# Binder variants against a Pirellulales carboxypeptidase regulatory-like domain-containing protein

The target is a carboxypeptidase regulatory-like domain-containing protein from Pirellulales.

Target sequence: MNQRYSHARARLLTAYLSLLALVGCGGPYDATVSGTVKFNGSPVPRGTISFKPQSAGADAFGQINADGAYLLRTGREEGLNSGSYTVSVAANETPPPNPKGGPPPMGKSLTPDWYRDPATSGLTFTVAPGDNTIDIDLNATPPPGWKPPPARRR

Starting minibinder: SPSPITREEFEQYMKENPLVRAWYERELRKRKARRGKRKALRQIGRELAEADPDVGPRMKAYLEEQA

Modelled complex:
Amino acid sequence: MNQRYSHARARLLTAYLSLLALVGCGGPYDATVSGTVKFNGSPVPRGTISFKPQSAGADAFGQINADGAYLLRTGREEGLNSGSYTVSVAANETPPPNPKGGPPPMGKSLTPDWYRDPATSGLTFTVAPGDNTIDIDLNATPPPGWKPPPARRR
Amino acid sequence: SPSPITREEFEQYMKENPLVRAWYERELRKRKARRGKRKALRQIGRELAEADPDVGPRMKAYLEEQA
């Protein structure tokens, strides 16, 4: 009697503790990344920075604050796995009014367009285990062969 | 499919883009009254994804979760 109930209770406690570990223990990731984003030496004052793993895994994202600072999150959790990443930056002025009544269109880009796509950004960084400071310095030199994307269909 | 942004990221986006927030709040109120919350959020998400190819698809995914 007690032996059967003990095994069932042990399984439930193990599952419960596993669920608590996922929720409460500071996240599943072995690294953090923070830093700044600049363009031609000036802080990028808003936008999103994206770290796409070169291997399998989820992308990490950070919002860029008014000082050009960012902190990466993967989903709801601060941090990311250590490894190699391709980085992209998408930063625009606040959207202008839409005279046609739809959603406001994207504002003017604050950074060169090739940085918004990991395929064209040319930004690769390695994230070590533990805390990383990675400062991103953007410039106006396009990657070889870069062409503007086609106009959006509207 | 793209992973959704978080609620905190969505709120920060709207704080930083007040004309988008004004459009979103107006259209959500209007379309929710006419078609219900689920349909309103899905339509708005598609329009945001079209208007902003960078973050819009992740906002669409977030709004689909709220539907």

All structures and binding changes described here are computational predictions, not experimental observations.

## Round 1: N17E

N17E, in the loop between the binder's first two helices, is predicted to impair binding severely. In the parent, meaning the best design so far, N17 hydrogen-bonds to target R46 and rests against target P95. With glutamate, the binder cannot be placed reliably on the target. An acid might seem a natural partner for arginine, but glutamate is longer than asparagine and lacks its side-chain hydrogen-bond donor, so it may fit this spot poorly. The edit is dropped.

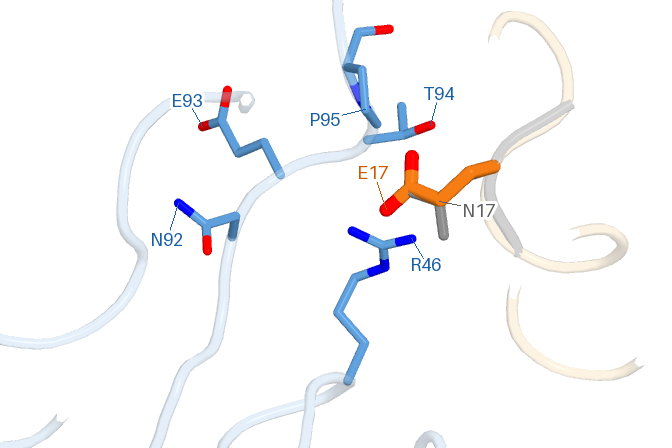
N17E overlaid on the parent's pose, with the old side chain in gray, the new one in orange, and target residues including R46, T94 and P95 in blue. Each close-up shows one of several predicted models, with close polar atoms joined by dashes; the text goes by what most predictions agree on, which may be fewer bonds.

## Round 2: R58V

With R58V in helix 4, computed binding goes down sharply. Binder R58 lies against target F61, whereas the valine variant has no dependable bound arrangement. Arginine's long chain and flat guanidinium group can both cover an aromatic ring, which a short, branched valine probably cannot reach. R58 stays.

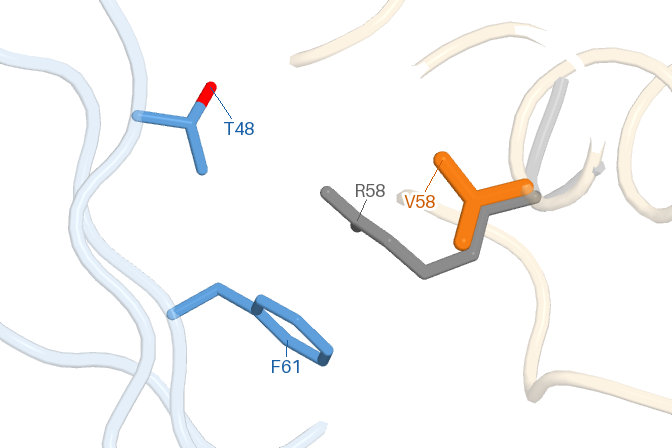
R58V superimposed on the parent's pose, beside target T48 and F61.

## Round 3: L48F

Predicted affinity decreases greatly with L48F in helix 3. The leucine only grazes target P103, yet replacing it leaves no convincing complex. So slight a contact does not explain the loss, although the larger ring might disturb packing among the binder's own helices. The parent keeps L48.

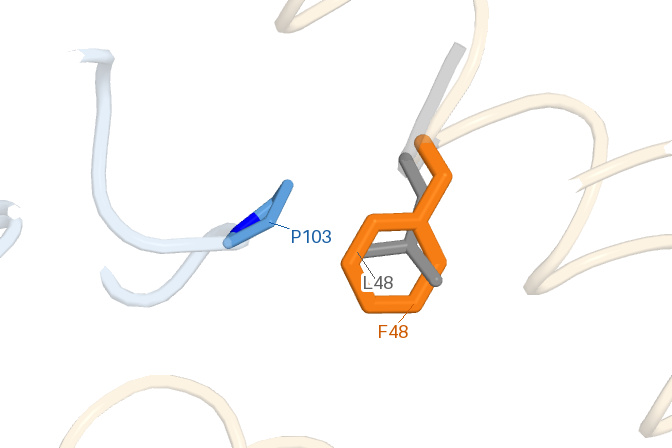
L48F laid onto the parent's pose, near target P103.

## Round 4: A51F

A51F, also in helix 3, is predicted to impair binding heavily. The alanine's methyl group sits against target P103, and with phenylalanine the binder's position becomes uncertain. A likely reading is that the helix approaches the target's proline-rich loop too closely to admit a ring here. A51 is retained.

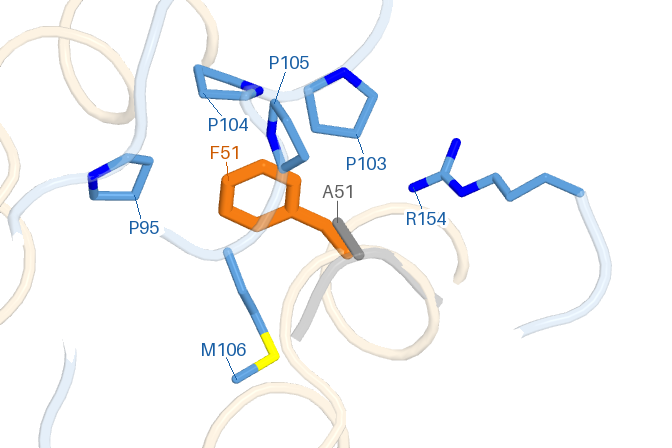
A51F overlaid on the parent's pose, with target residues including P95, P103, P104 and M106.

## Round 5: L19S

L19S, in helix 2, is predicted to improve binding. Leucine contacts target P96 and P97. Serine keeps both, also meets target P104, and hydrogen-bonds to the backbone of target P95. Proline has no backbone NH, but its carbonyl can accept a bond from a hydroxyl.

Elsewhere, binder R26 gains a hydrogen bond to the target G101 backbone and binder E65 a salt bridge with target R76. Binder V20 loses contact with target P95, as does binder E47 with target P103. With so much shifting, the gain cannot be assigned to any one contact. L19S is carried forward.

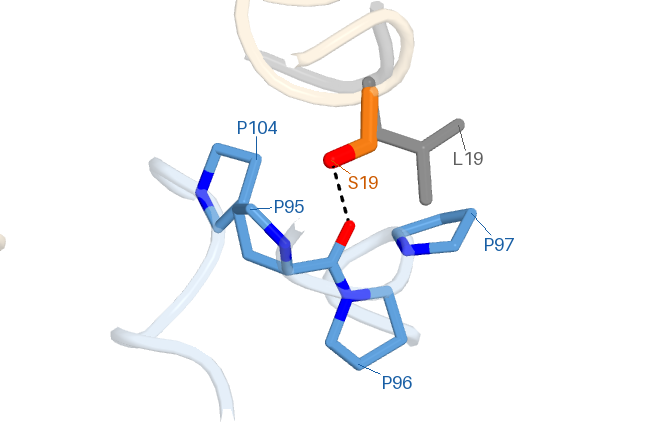
L19S among target P95, P96, P97 and P104.

## Round 6: D52Y

Computed binding goes up with D52Y, in the loop after helix 3. Aspartate touches target M106, while tyrosine lies against both M106 and P104 of the target and hydrogen-bonds to the P104 backbone. An aromatic ring plausibly suits this nonpolar patch better than a charged carboxylate, while still offering a polar group to the main chain. Binder V20 also regains target P95, and the bond from binder R26 to target G101 disappears. D52Y joins L19S in the parent.

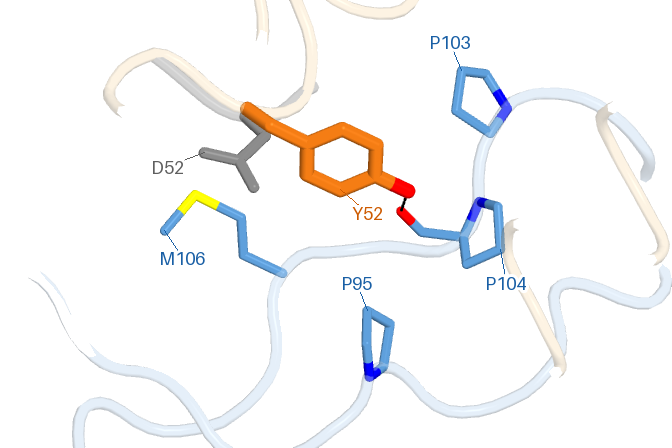
D52Y with target P95, P103, P104 and M106.

## Round 7: Y13M

Y13M, in helix 1, brings a large decrease in predicted affinity. The tyrosine makes only glancing contact with target Q63, but the methionine variant has no reliable placement on the target. The interface contacts do not account for this. The ring may instead support the binder's fold in a way a flexible chain cannot. The edit is set aside.

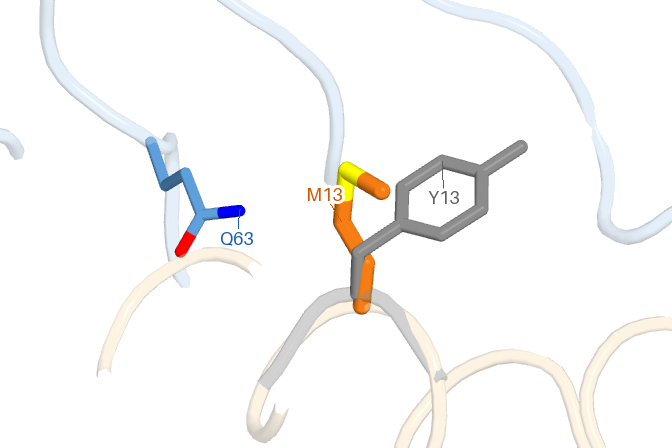
Y13M superimposed on the parent's pose, next to target Q63.

## Round 8: Q12F

Q12F, in helix 1, leaves computed binding about the same. Glutamine and phenylalanine both lean on target Q63, and the ring finds no additional partner. This contact apparently neither needs an amide nor benefits from an aromatic surface. The parent keeps Q12.

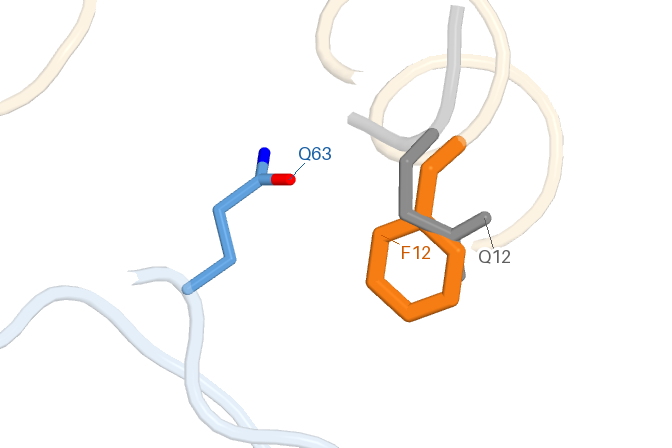
Q12F beside target Q63.

## Round 9: Y13T

Y13T is predicted to impair binding severely. The parent's light touch on target Q63 again gives way to a complex too uncertain to interpret. Threonine offers a hydroxyl and methionine offers nonpolar length, but neither replaces tyrosine. This suggests that the large ring matters, perhaps by holding helix 1 in position. Y13 stays.

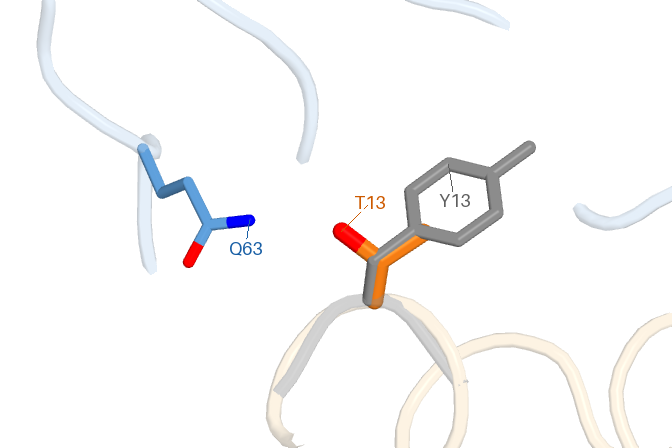
Y13T laid onto the parent's pose, near target Q63.

## Round 10: E65Q

Predicted affinity is essentially unchanged by E65Q, near the end of helix 4. Neither side chain holds a consistent contact with the target in this comparison. The salt bridge to target R76 seen in round 5 therefore seems intermittent, which would explain why removing the charge matters little. The edit is not kept.

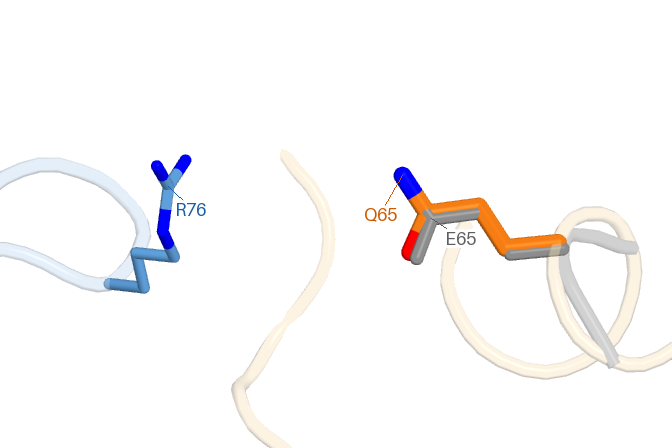
E65Q shown with target R76.

## Round 11: E16D

With E16D in helix 1, computed binding holds roughly level. Binder E16 makes backbone hydrogen bonds with target R46 and T94, whereas the shorter aspartate only brushes T94. Contacts from binder T6 to target R76 and from binder Q12 to target Q63 are also lost. The contacts do not explain why these losses cost so little. E16 remains in the parent.

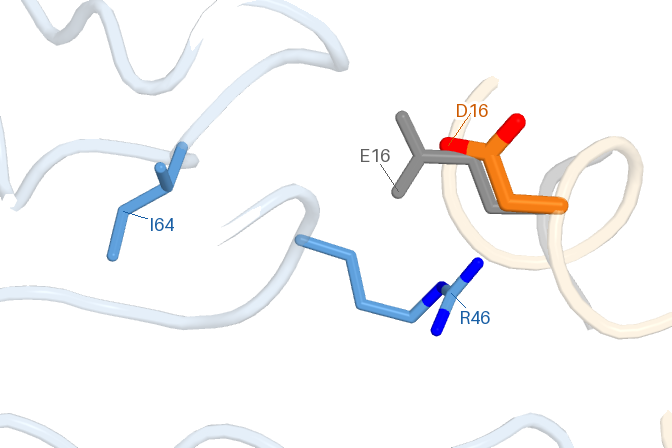
E16D with target R46 and I64.

## Round 12: S3Q

Predicted affinity increases with S3Q, in the binder's N-terminal loop. Serine scarcely reaches target F61. Glutamine settles against that ring and hydrogen-bonds to the backbones of target D59 and G75. Its extra length probably brings the amide, which can both donate and accept hydrogen bonds, within range of main-chain groups that serine misses. S3Q is carried forward alongside L19S and D52Y.

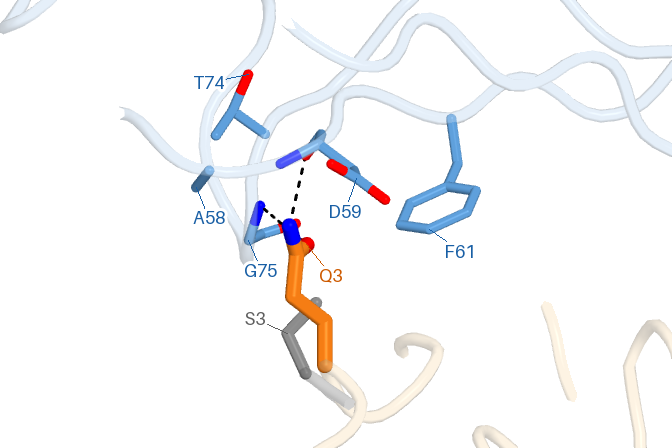
S3Q among target A58, D59, F61, T74 and G75.

## Round 13: S19A

S19A makes little difference to predicted affinity. Alanine gives up the hydrogen bond to the target P95 backbone but keeps contact with target P97 and P104 and adds P96. Binder Y52 picks up target P95, while binder A51 loses target P103. The serine hydroxyl thus appears dispensable, and its bond is unlikely to be the whole reason for the gain in round 5. The parent retains S19.

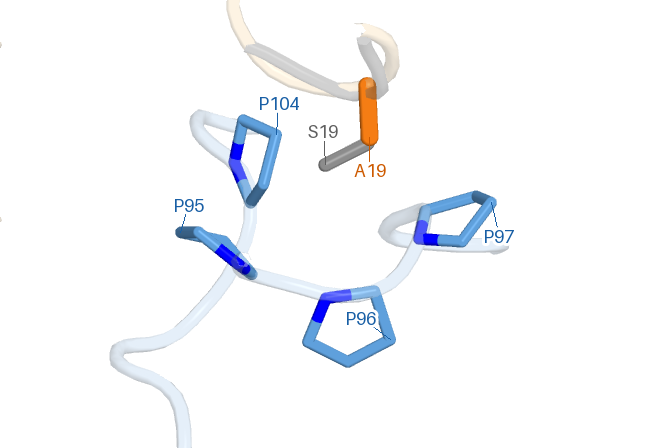
S19A beside target P95, P96, P97 and P104.

## Round 14: V20M

Computed binding stays about the same with V20M in helix 2. Valine nestles against target P95 and P104, while the longer methionine only skims P104. Binder Y52 also loses its packing against that proline.

Farther away, binder Q3 trades its contact with target F61 and its bond to target G75 for packing against target A58 and D59, and binder T6 gains target G75. These gains may offset the losses, but the added length brings no net benefit. V20 stays.

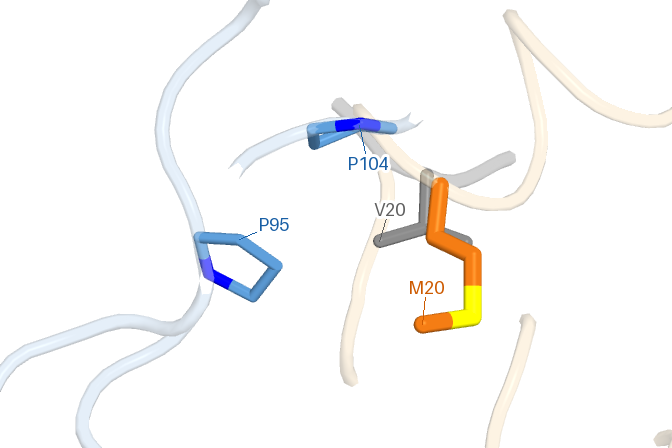
V20M with target P95 and P104.

## Round 15: Q12M

Q12M is predicted neither to improve nor to impair binding appreciably. In this parent the glutamine has only marginal contact with target Q63, and so does methionine. Binder Q3 loses target F61 and its bond to G75 while gaining packing against D59, and binder E9 loses its backbone hydrogen bond with target Q63. Meanwhile, binder T6 meets target G75, and binder W23 bonds to the target G101 backbone. Together with Q12F, the result suggests a tolerant position. The edit is not adopted.

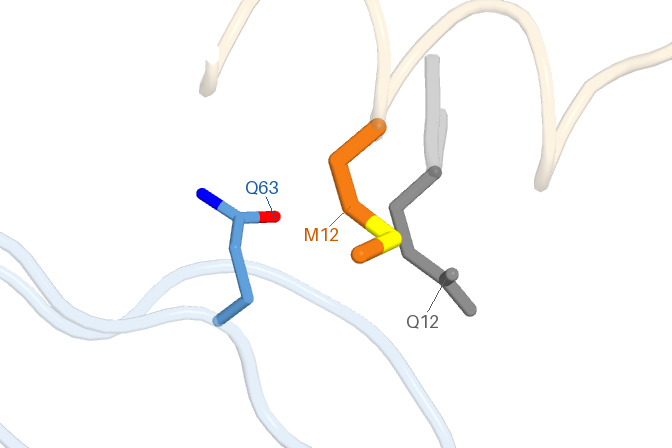
Q12M next to target Q63.

## Round 16: S19F

S19F leaves predicted affinity close to the parent's. Phenylalanine lies against target P96 and P97, as leucine does, without serine's bond to P95 or contact with P104. Binder Y52 gains target P95, and binder P53 gains target M106. Since serine, alanine and phenylalanine fare alike, neither small size nor hydrogen bonding explains serine's advantage over leucine, and the contacts leave the reason open. S19 is kept.

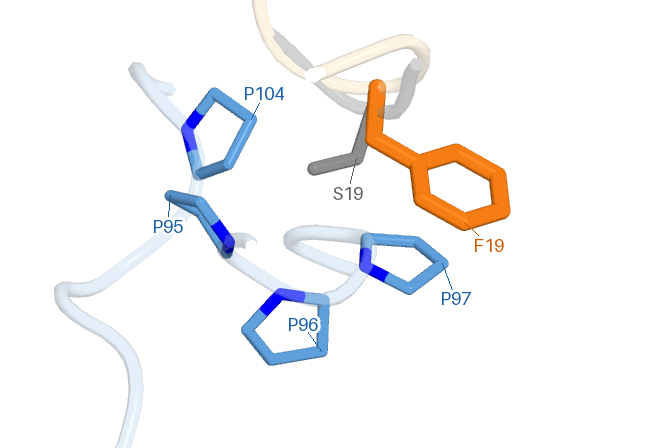
S19F among target P95, P96, P97 and P104.

## The design with S3Q, L19S and D52Y

The highest-ranked design in the series combines S3Q, L19S and D52Y. Its computed binding is far better than the starting design's, and its interface is predicted with confidence.

Final sequence: SPQPITREEFEQYMKENPSVRAWYERELRKRKARRGKRKALRQIGRELAEAYPDVGPRMKAYLEEQA

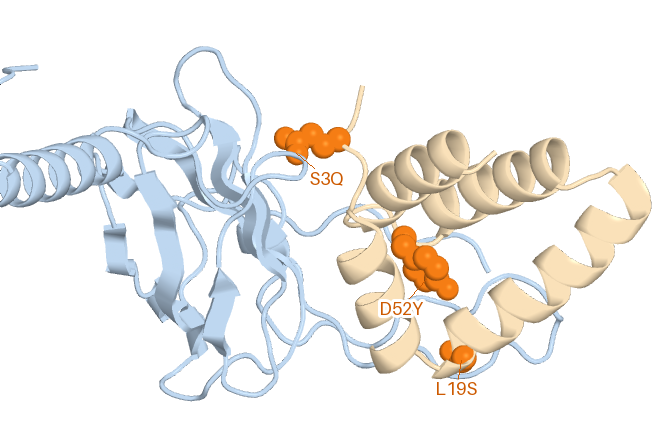
The whole final complex, with the target in pale blue, the binder in pale orange, and the side chains changed by S3Q, L19S and D52Y as orange spheres.

The predictions favor a binder that covers the target's proline-rich loop, from P95 to M106, with nonpolar surface while hydrogen-bonding to its backbone. Binder W23 and Y52 do both, and tyrosine is preferred to aspartate at position 52. Compact A51 and V20 add packing against the prolines, although position 20 also accepts methionine. Nearby, the short neutral amide of binder N17 bonds to target R46 and T94.

Around target F61, the predictions favor long side chains with polar ends: arginine at binder position 58, and glutamine at position 3, where it also reaches the target backbone. Binder D54 pairs with target R116, and binder E9 contacts target Q63, but these positions, like W23, are untested by any edit. Binder E65 pairs with target R76 in the final model, yet glutamine serves about as well. There is similar latitude for phenylalanine or methionine at binder position 12, aspartate at 16, and alanine or phenylalanine at 19, where leucine ranks below serine.

The predictions weigh most heavily against glutamate at binder position 17, valine at 58, phenylalanine at 48 or 51, and methionine or threonine at 13. They favor keeping binder Y13 and L48 even though both have very little contact with the target.